# A two-helix minibinder on the surface of RusA

The binder covered an arginine-rich surface of the endodeoxyribonuclease RusA from Bifidobacterium, made up of one face of a long helix, the loops on either side and the end of a neighbouring helix. The binder itself had 74 residues arranged in two helices. All structures and outcomes described here were computed from models of the interface, and none was measured.

Target sequence: MSTTGSLVLACHIDGTPATKGSYKPVRNRRTGKTLLVGMNRHEHEWRNRVARAVRSQWFVQHPTRPMPRLDAPLAVRAVFLLPRPKSVSPTARPWPTVSPDVDKLARCLLDALTDSGLIKDDSRVIHLDARKHYADPPRGQVGADITIQTLDKEES

Starting binder: MEELEEIMEILQDIHERLERARREFIELQGLLEARGASPEIRFAAARGHDRVLDALDEVVKAMSEVGEMIEEAQ

Folding the sequences together gives this model.
């Protein structure tokens, strides 16, 4: 089902998409305080890459107008393009029916959109269309293709 | 070992402060927009936001490296 509304942004983000992860808690032996080790560097790098790509694409489209902070109902479409391991045959496994989970990829993306300042809060996203595919040549670059739309008021 | 844990605590404090700065830059950009600030001022705030993202990248790299050292020492 297509959404009705105004396109805000369409962009591609390079880099292997990440899922939202958590730190491993470790107790500091001297103080008894909890340390958070094992931080997911990949998640952080991906979130920053998304934020930068969104901000950069806005500037390309509107070089004289600073990026808005959208506080409207939103639709987000995301296609995650994942690297195919060399040991995985396109004919034997055409679809990425393995980790990462598409919902966790989407969770991380929405956090990154908030990090970018483009959306006020991910609660404004009332329509999310998320898919994952392998980034097989010739069309795929590992990354994500996203579109963000503001939705029109519903007519009575 | 205690040195590594102390370093990690400092890095975590720095990380928290940078995350706060990121959020504050987002709020600042929103405030400037609402007040009709000039594009020059708004773009300057946006560049500040970008520099905070740069700093976050580096702190996260450091935390990952120190975290691996702590795990290896256990």
């Amino acid at each position: 089902m297509s959404t009705t509304g105004s396109l805000v942004l369409a962009c591609h983000i390079d880099g292997t998409p990440a899922t939202k992860g958590s730190y491993k808690p470790v107790r500091n032996r001297r103080t008894g305080k909890t340390l958070l080790v094992g931080m997911n560097r990949h998640e952080h790098e991906w979130r920053n890459r998304v934020a930068r790509a969104v901000r950069s694409q806005w500037f390309v489209q509107h070089p004289t107008r600073p990026m808005p902070r959208l506080d409207a109902p939103l639709a987000v479409r995301a296609v995650f393009l994942l690297p195919r391991p060399k040991s995985v045959s396109p004919t034997a496994r055409p679809w990425p029916t393995v980790s990462p989970d598409v919902d966790k990829l989407a969770r991380c993306l929405l956090d990154a959109l908030t990090d970018s300042g483009l959306i006020k809060d991910d609660s404004r996203v009332i329509h999310l269309d998320a898919r994952k595919h392998y980034a097989d040549p010739p069309r795929g670059q590992v990354g994500a293709d996203i579109t963000i739309q503001t939705l029109d008021k519903e007519e009575s | 070992m205690e040195e590594l844990e102390e370093i990690m605590e400092i890095l975590q404090d720095i990380h928290e402060r940078l995350e706060r700065a990121r959020r504050e830059f987002i709020e600042l950009q929103g405030l400037l927009e609402a007040r009709g600030a000039s594009p020059e001022i708004r773009f300057a705030a946006a560049r500040g936001h970008d520099r905070v993202l740069d700093a976050l990248d580096e702190v996260v790299k450091a935390m990952s490296e120190v975290g691996e050292m702590i795990e290896e020492a256990q």

Each candidate was made from the best design so far, called the reference, and compared with it.

## The R69 loop and the long helix

The first candidate combined E33Q and D57E. In the binder's first helix, E33 grazed target P68 and R69; in its second, D57 hydrogen-bonded to target N48 and formed a salt bridge with R52. Carrying both changes, the binder was predicted to attach more firmly, and it became the reference. Q33 rested against target P68 and hydrogen-bonded to the R69 backbone, while E57 kept only the salt bridge. An amide can donate a hydrogen bond where a carboxylate cannot, which may have suited this loop, though the pair alone could not assign credit.

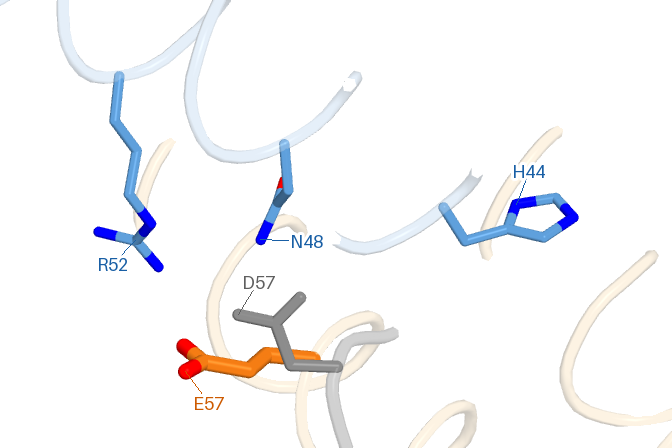
D57E beside target H44, N48 and R52, with the old side chain gray, the new one orange and target residues blue. These views use one predicted model apiece and draw its polar contacts as dashes; the text follows the consensus of the predictions, so the two can differ.

E27M removed a salt bridge to target R69, and its partner M63I replaced a methionine lying against target M39. Together they severely compromised predicted affinity and were dropped. No reliable binding arrangement emerged, so the lost charge pair and the stiffer, branched isoleucine were only possible causes.

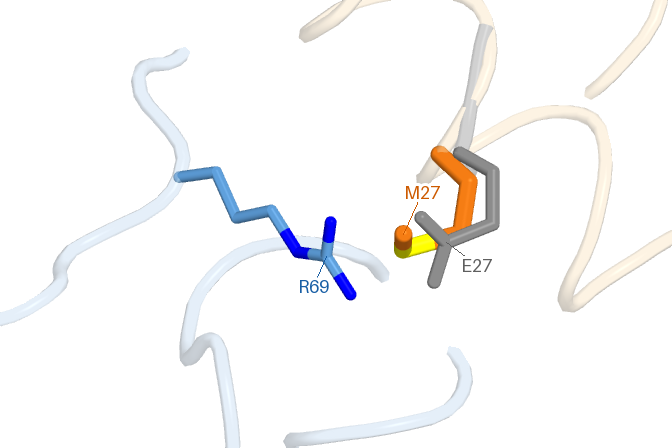
E27M near target R69, with the variant overlaid on the earlier design's pose.

F43M and S64D lay far apart on the second helix, where F43 covered target T64, R65 and P66, and S64 met target R41. Following these changes, the binder was expected to bind more weakly, and the reference stood. Its position on the target was uncertain, leaving no contacts to explain the decline.

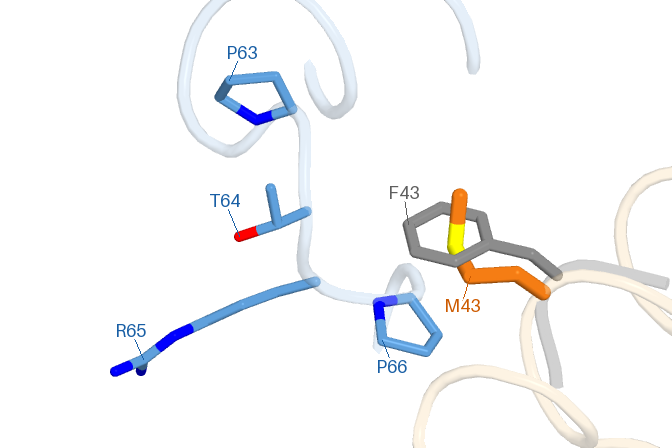
F43M beside the target loop from P63 to P66.

Q33L replaced the amide bonded to the target's R69 backbone, while D54E lengthened the acid paired with target R52. This entry was a large computed regression from the reference and could not be placed with confidence. Leucine's side chain cannot hydrogen-bond, and the longer acid may also have fitted poorly.

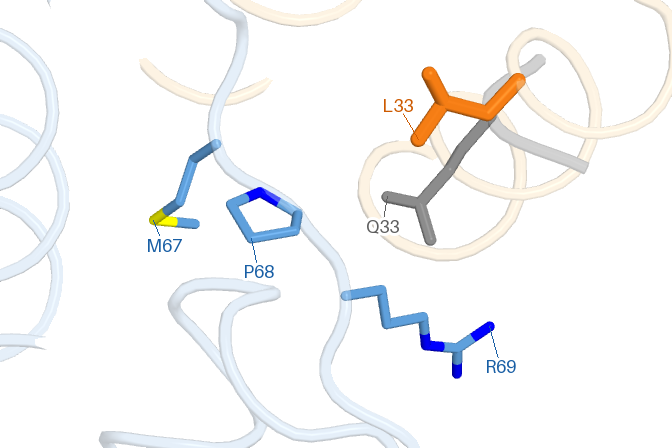
Q33L near target M67, P68 and R69, with the variant superimposed on the earlier pose.

## The flank around R41

M1Q altered the binder's first residue, which brushed target R29, and S64Q enlarged the serine against target R41. With both, the binder ranked far below the reference in the predictions. The model settled on no clear complex, and the cause remained unknown.

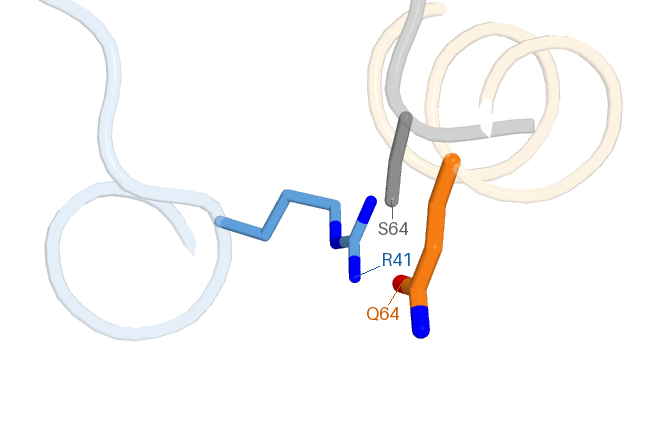
S64Q next to target R41.

S64K changed the same serine, alongside E71Q at a glutamate that skimmed target V37 and G38. Carrying these, the binder was modelled as attaching about as firmly, and neither was kept. K64 made only glancing contact with target R41 and E45, and Q71 had no lasting partner. Apparently neither original side chain was essential.

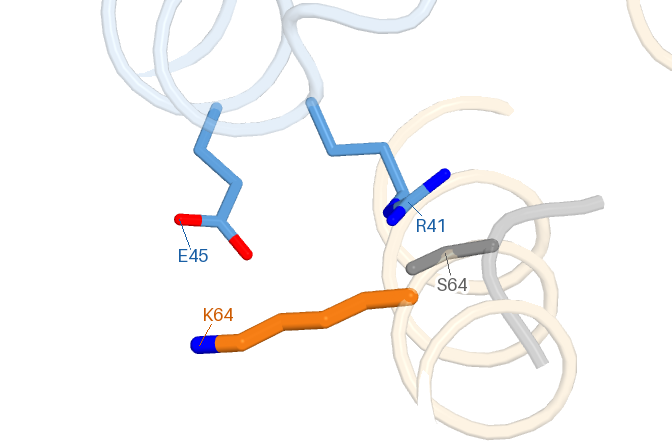
S64K with target R41 and E45.

## The centre around R55 and D115

Q29W and I70R replaced a glutamine at the fringe of target R55 and an isoleucine resting on target V37. The changes sharply reduced computed affinity, with no dependable placement of the binder. Tryptophan may have crowded the interface, and arginine would be a poor partner for a nonpolar valine.

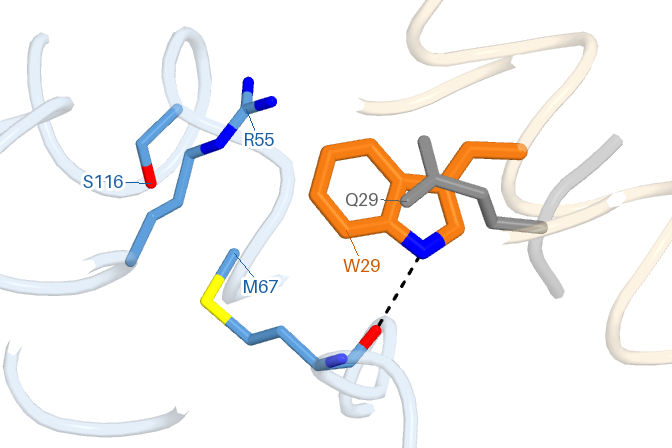
Q29W among target R55, M67 and S116.

The next candidate carried H49D and L53T. Binder H49 hydrogen-bonded to target R55 and lay against it and S116, while the backbone of binder L53 bonded to target N48. Following the changes, predicted binding was weaker and its geometry unresolved. Both replacements were smaller and may have left the centre poorly filled, even though aspartate offered a charge complementary to arginine.

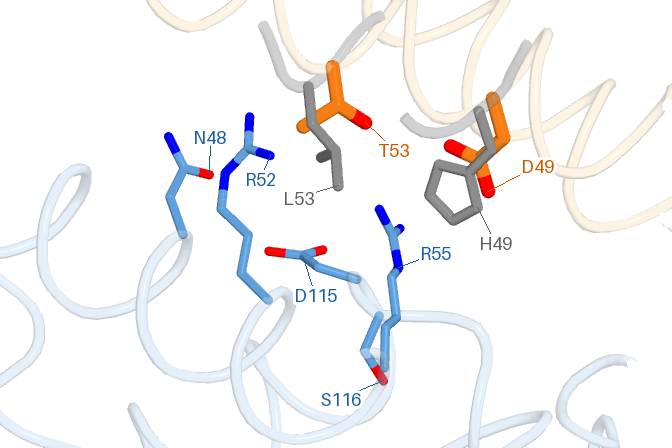
H49D and L53T with target N48, R52, R55, D115 and S116.

E27R reversed the charge paired with target R69, and Q29K put a lysine where glutamine had just reached target R55. The entry marked a steep predicted regression, without a trustworthy model of the complex. Repulsion between the new positive charges and the target's arginines was a plausible reason.

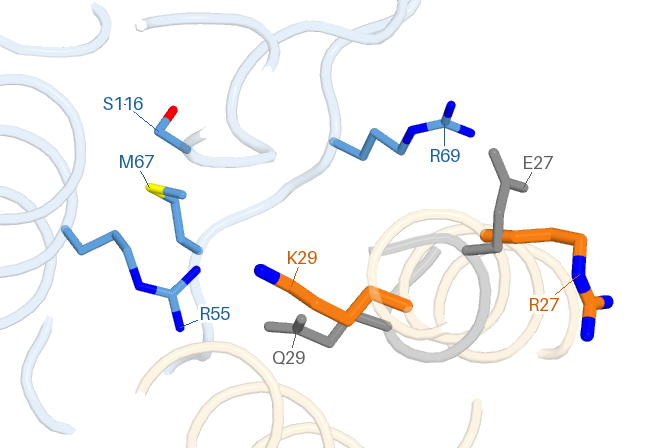
Q29K and E27R facing target R55, M67, R69 and S116.

I26R, D50I and E71V came together. I26 nestled against target R69, D115 and G117, D50 formed a salt bridge with target R55, and E71 lightly met target V37 and G38. With these changes, the binder was computed to rank far below the reference and found no well-defined position. Burying a charge in place of I26, or leaving R55 without its polar partner, could each have contributed.

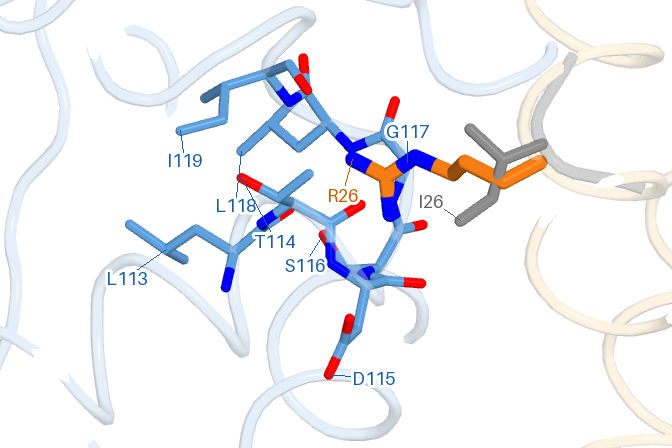
I26R beside target residues L113 to I119, with the variant laid onto the earlier pose.

## The proline-bearing loop and the adjoining helix

Q33E restored the acid where glutamine bonded to the target's R69 backbone. It came with S64L, next to target R41, and G67E, at a glycine grazing target V37. Carrying all three, the binder was expected to attach less firmly. Its placement was doubtful, although loss of the amide's hydrogen bond offered one explanation.

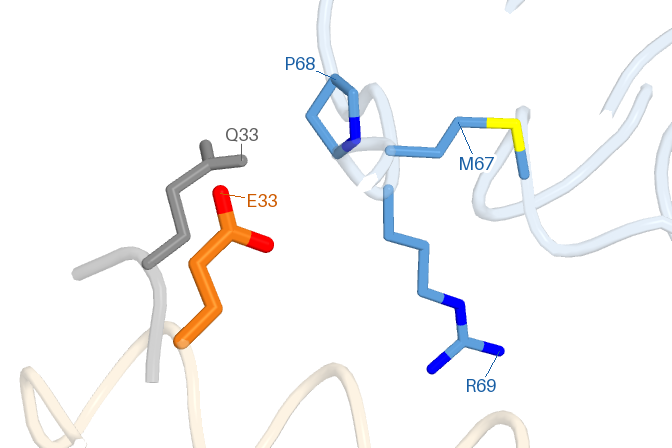
Q33E beside target M67, P68 and R69.

E57D alone shortened the acid paired with target R52 to its starting length. The change spared predicted affinity, and the reference retained E57. D57 kept the salt bridge and regained its bond to target N48, while binder E5 lost contact with target L35. Since either acid served, the first candidate's gain probably came from E33Q.

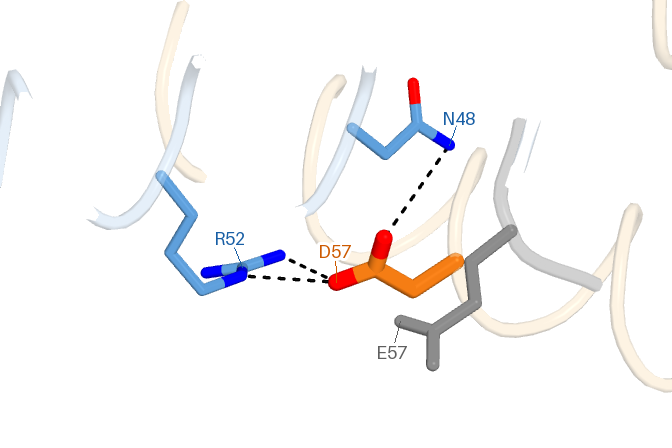
E57D with target N48 and R52.

H15Y enlarged a residue in faint contact with target H44, and F43S removed the ring covering target T64, R65 and P66. Following these changes, the binder was predicted to bind more weakly, in no definite orientation. Serine was probably too small and polar to cover the loop, though the tyrosine's part was unknown.

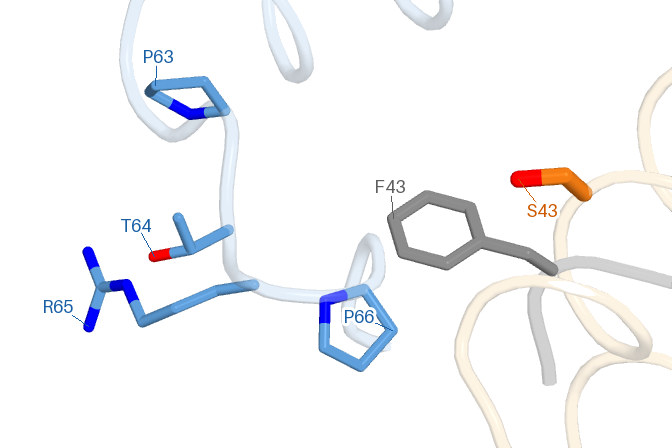
F43S beside target P63, T64, R65 and P66.

F43Q replaced the same loop-covering ring with no accompanying change. This entry was a major computed regression, again lacking a credible bound arrangement. Here the loss belonged to binder position 43 alone, suggesting that the loop needed a nonpolar partner.

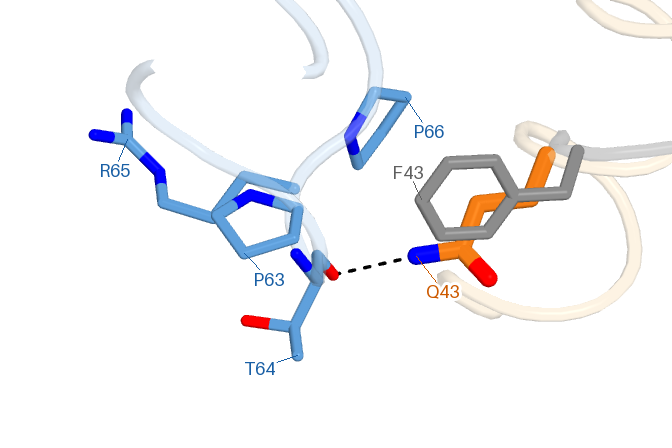
F43Q against target residues P63 to P66.

A46G removed a methyl group from the second helix, at a residue whose backbone hydrogen-bonded to target R55. With A46G, the binder was predicted to rank far above the reference, and replaced it. G46 preserved the bond, binder L53 gained packing against target A51, and binder Q33 lost its packing against target P68. Glycine usually destabilizes a helix, but here the missing methyl may have let the binder settle closer.

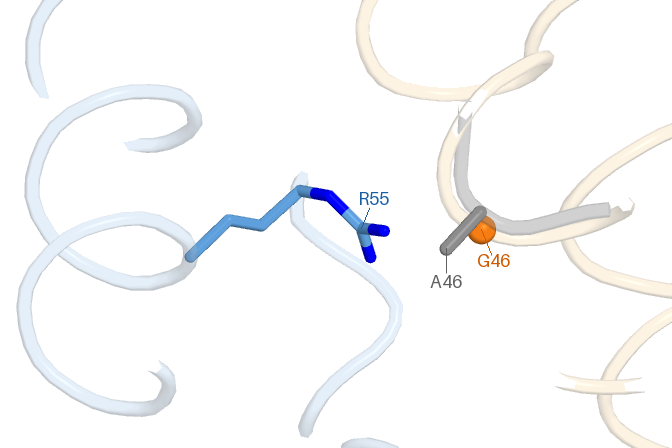
A46G next to target R55.

F43M returned at the ring over target T64, R65 and P66, now with V60L at a valine touching target H44 and E45. Carrying this pair, the binder was expected to attach more firmly, and both changes were kept. M43 lay against target F59, T64 and P66, and L60 retained the valine's partners. Elsewhere, binder E19 gained a hydrogen bond to target H44, while binder E57 and M63 gained packing against target R52 and R41, respectively. Flexible, nonpolar methionine may have helped by reaching F59. Yet it had fared worse alongside S64D before G46 was present, so any benefit seemed to depend on context, and the gain could also have come from L60.

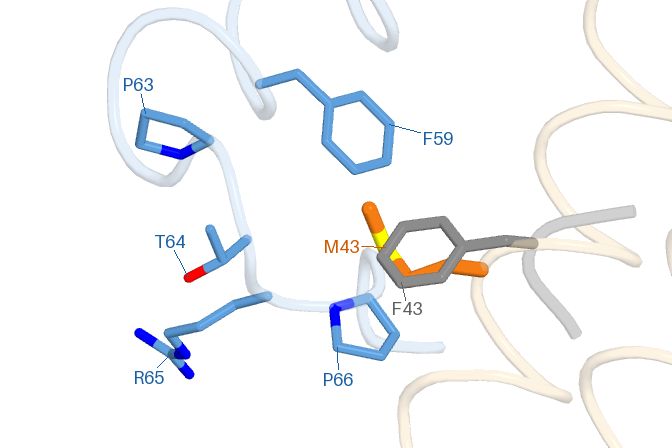
F43M with target F59 and the loop from P63 to P66.

## The binder's second helix and tail

Q74H changed the binder's terminal residue, which had no persistent contact with the target. The change left computed affinity about the same and was not adopted. Histidine found no steady partner either, which probably explained the indifference.

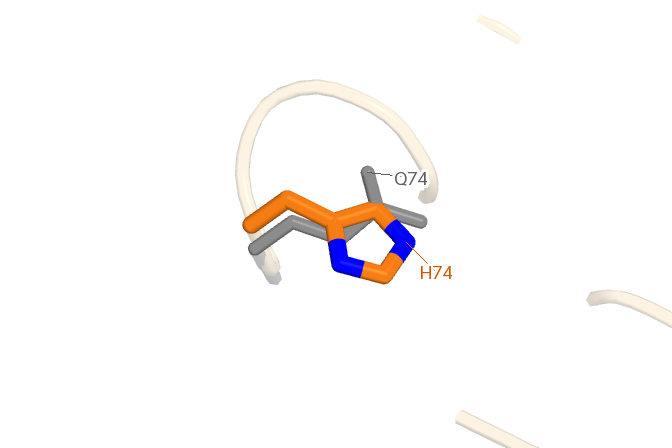
Q74H, with the old binder overlaid on the new pose and no target residue near enough to draw.

L56I and G67A altered residues that only brushed target N48 and R41, respectively. Following the changes, modelled binding was much weaker, and the reference stayed. I56 packed against N48, A67 remained marginal, and binder E57 lost its packing against target R52. These small shifts hardly explained so large a decline, although isoleucine's branching near the backbone may have disturbed the helix's fit.

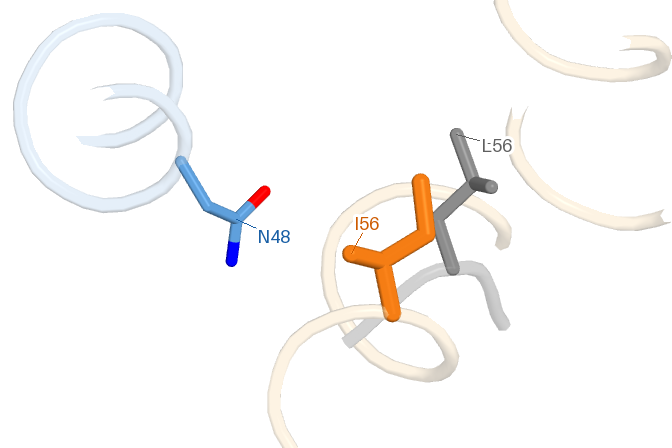
L56I beside target N48.

D50S replaced the acid paired with target R55, S64D replaced a serine by then hydrogen-bonded to target E45, and G67A again enlarged the glycine near target R41. This entry was a predicted improvement and became the reference. S50 hydrogen-bonded to R55, D64 formed a salt bridge with R41 despite the like charge of E45 nearby, and A67 grazed target V26 and R41. Binder L53 also gained packing against R55, and binder E57 a salt bridge with target R49. The new charge pairs may have outweighed the one surrendered, but no change was isolated, and S64D and G67A had both appeared in poorer candidates.

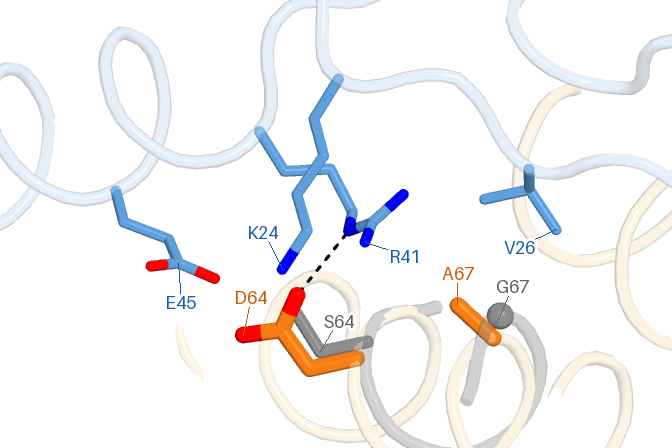
S64D and G67A with target K24, V26, R41 and E45.

## The interface as a whole

That candidate was the best overall, with predicted binding far better than at the start. It carried E33Q, F43M, A46G, D50S, D57E, V60L, S64D and G67A.

Final binder: MEELEEIMEILQDIHERLERARREFIELQGLLQARGASPEIRMAAGRGHSRVLDALEEVLKAMDEVAEMIEEAQ

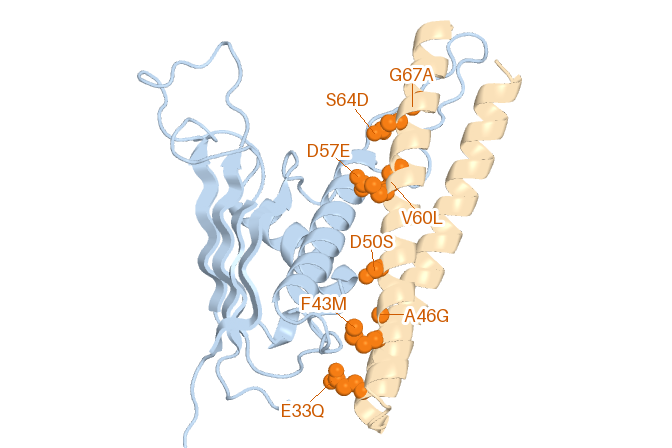
The final complex, with the target pale blue, the binder pale orange and side chains that differ from the start as orange spheres.

The predictions favored a binder fitted closely around target R55, with glycine at binder position 46, the clearest single gain, supported by H49, L53 and a small polar residue at 50. At the target's proline-bearing loop, they favored a sizeable nonpolar side chain at binder position 43 and glutamine at 33 to bond with the R69 backbone. Acids at binder positions 54, 57 and 64 met target R52, R49 and R41, and either acid served at 57 when compared. Binder I26, L56, L60 and M63 supplied the surrounding packing, while position 74 seemed to matter little.

The predictions disfavored polar replacements at binder position 43. On the weaker evidence of combined changes, they also argued against positive charges at 26, 27 and 29, loss of the amide at 33, smaller residues at 49 and 53, and isoleucine at 56. M43, D64 and A67 each appeared in both gains and losses, and were favored only in suitable company.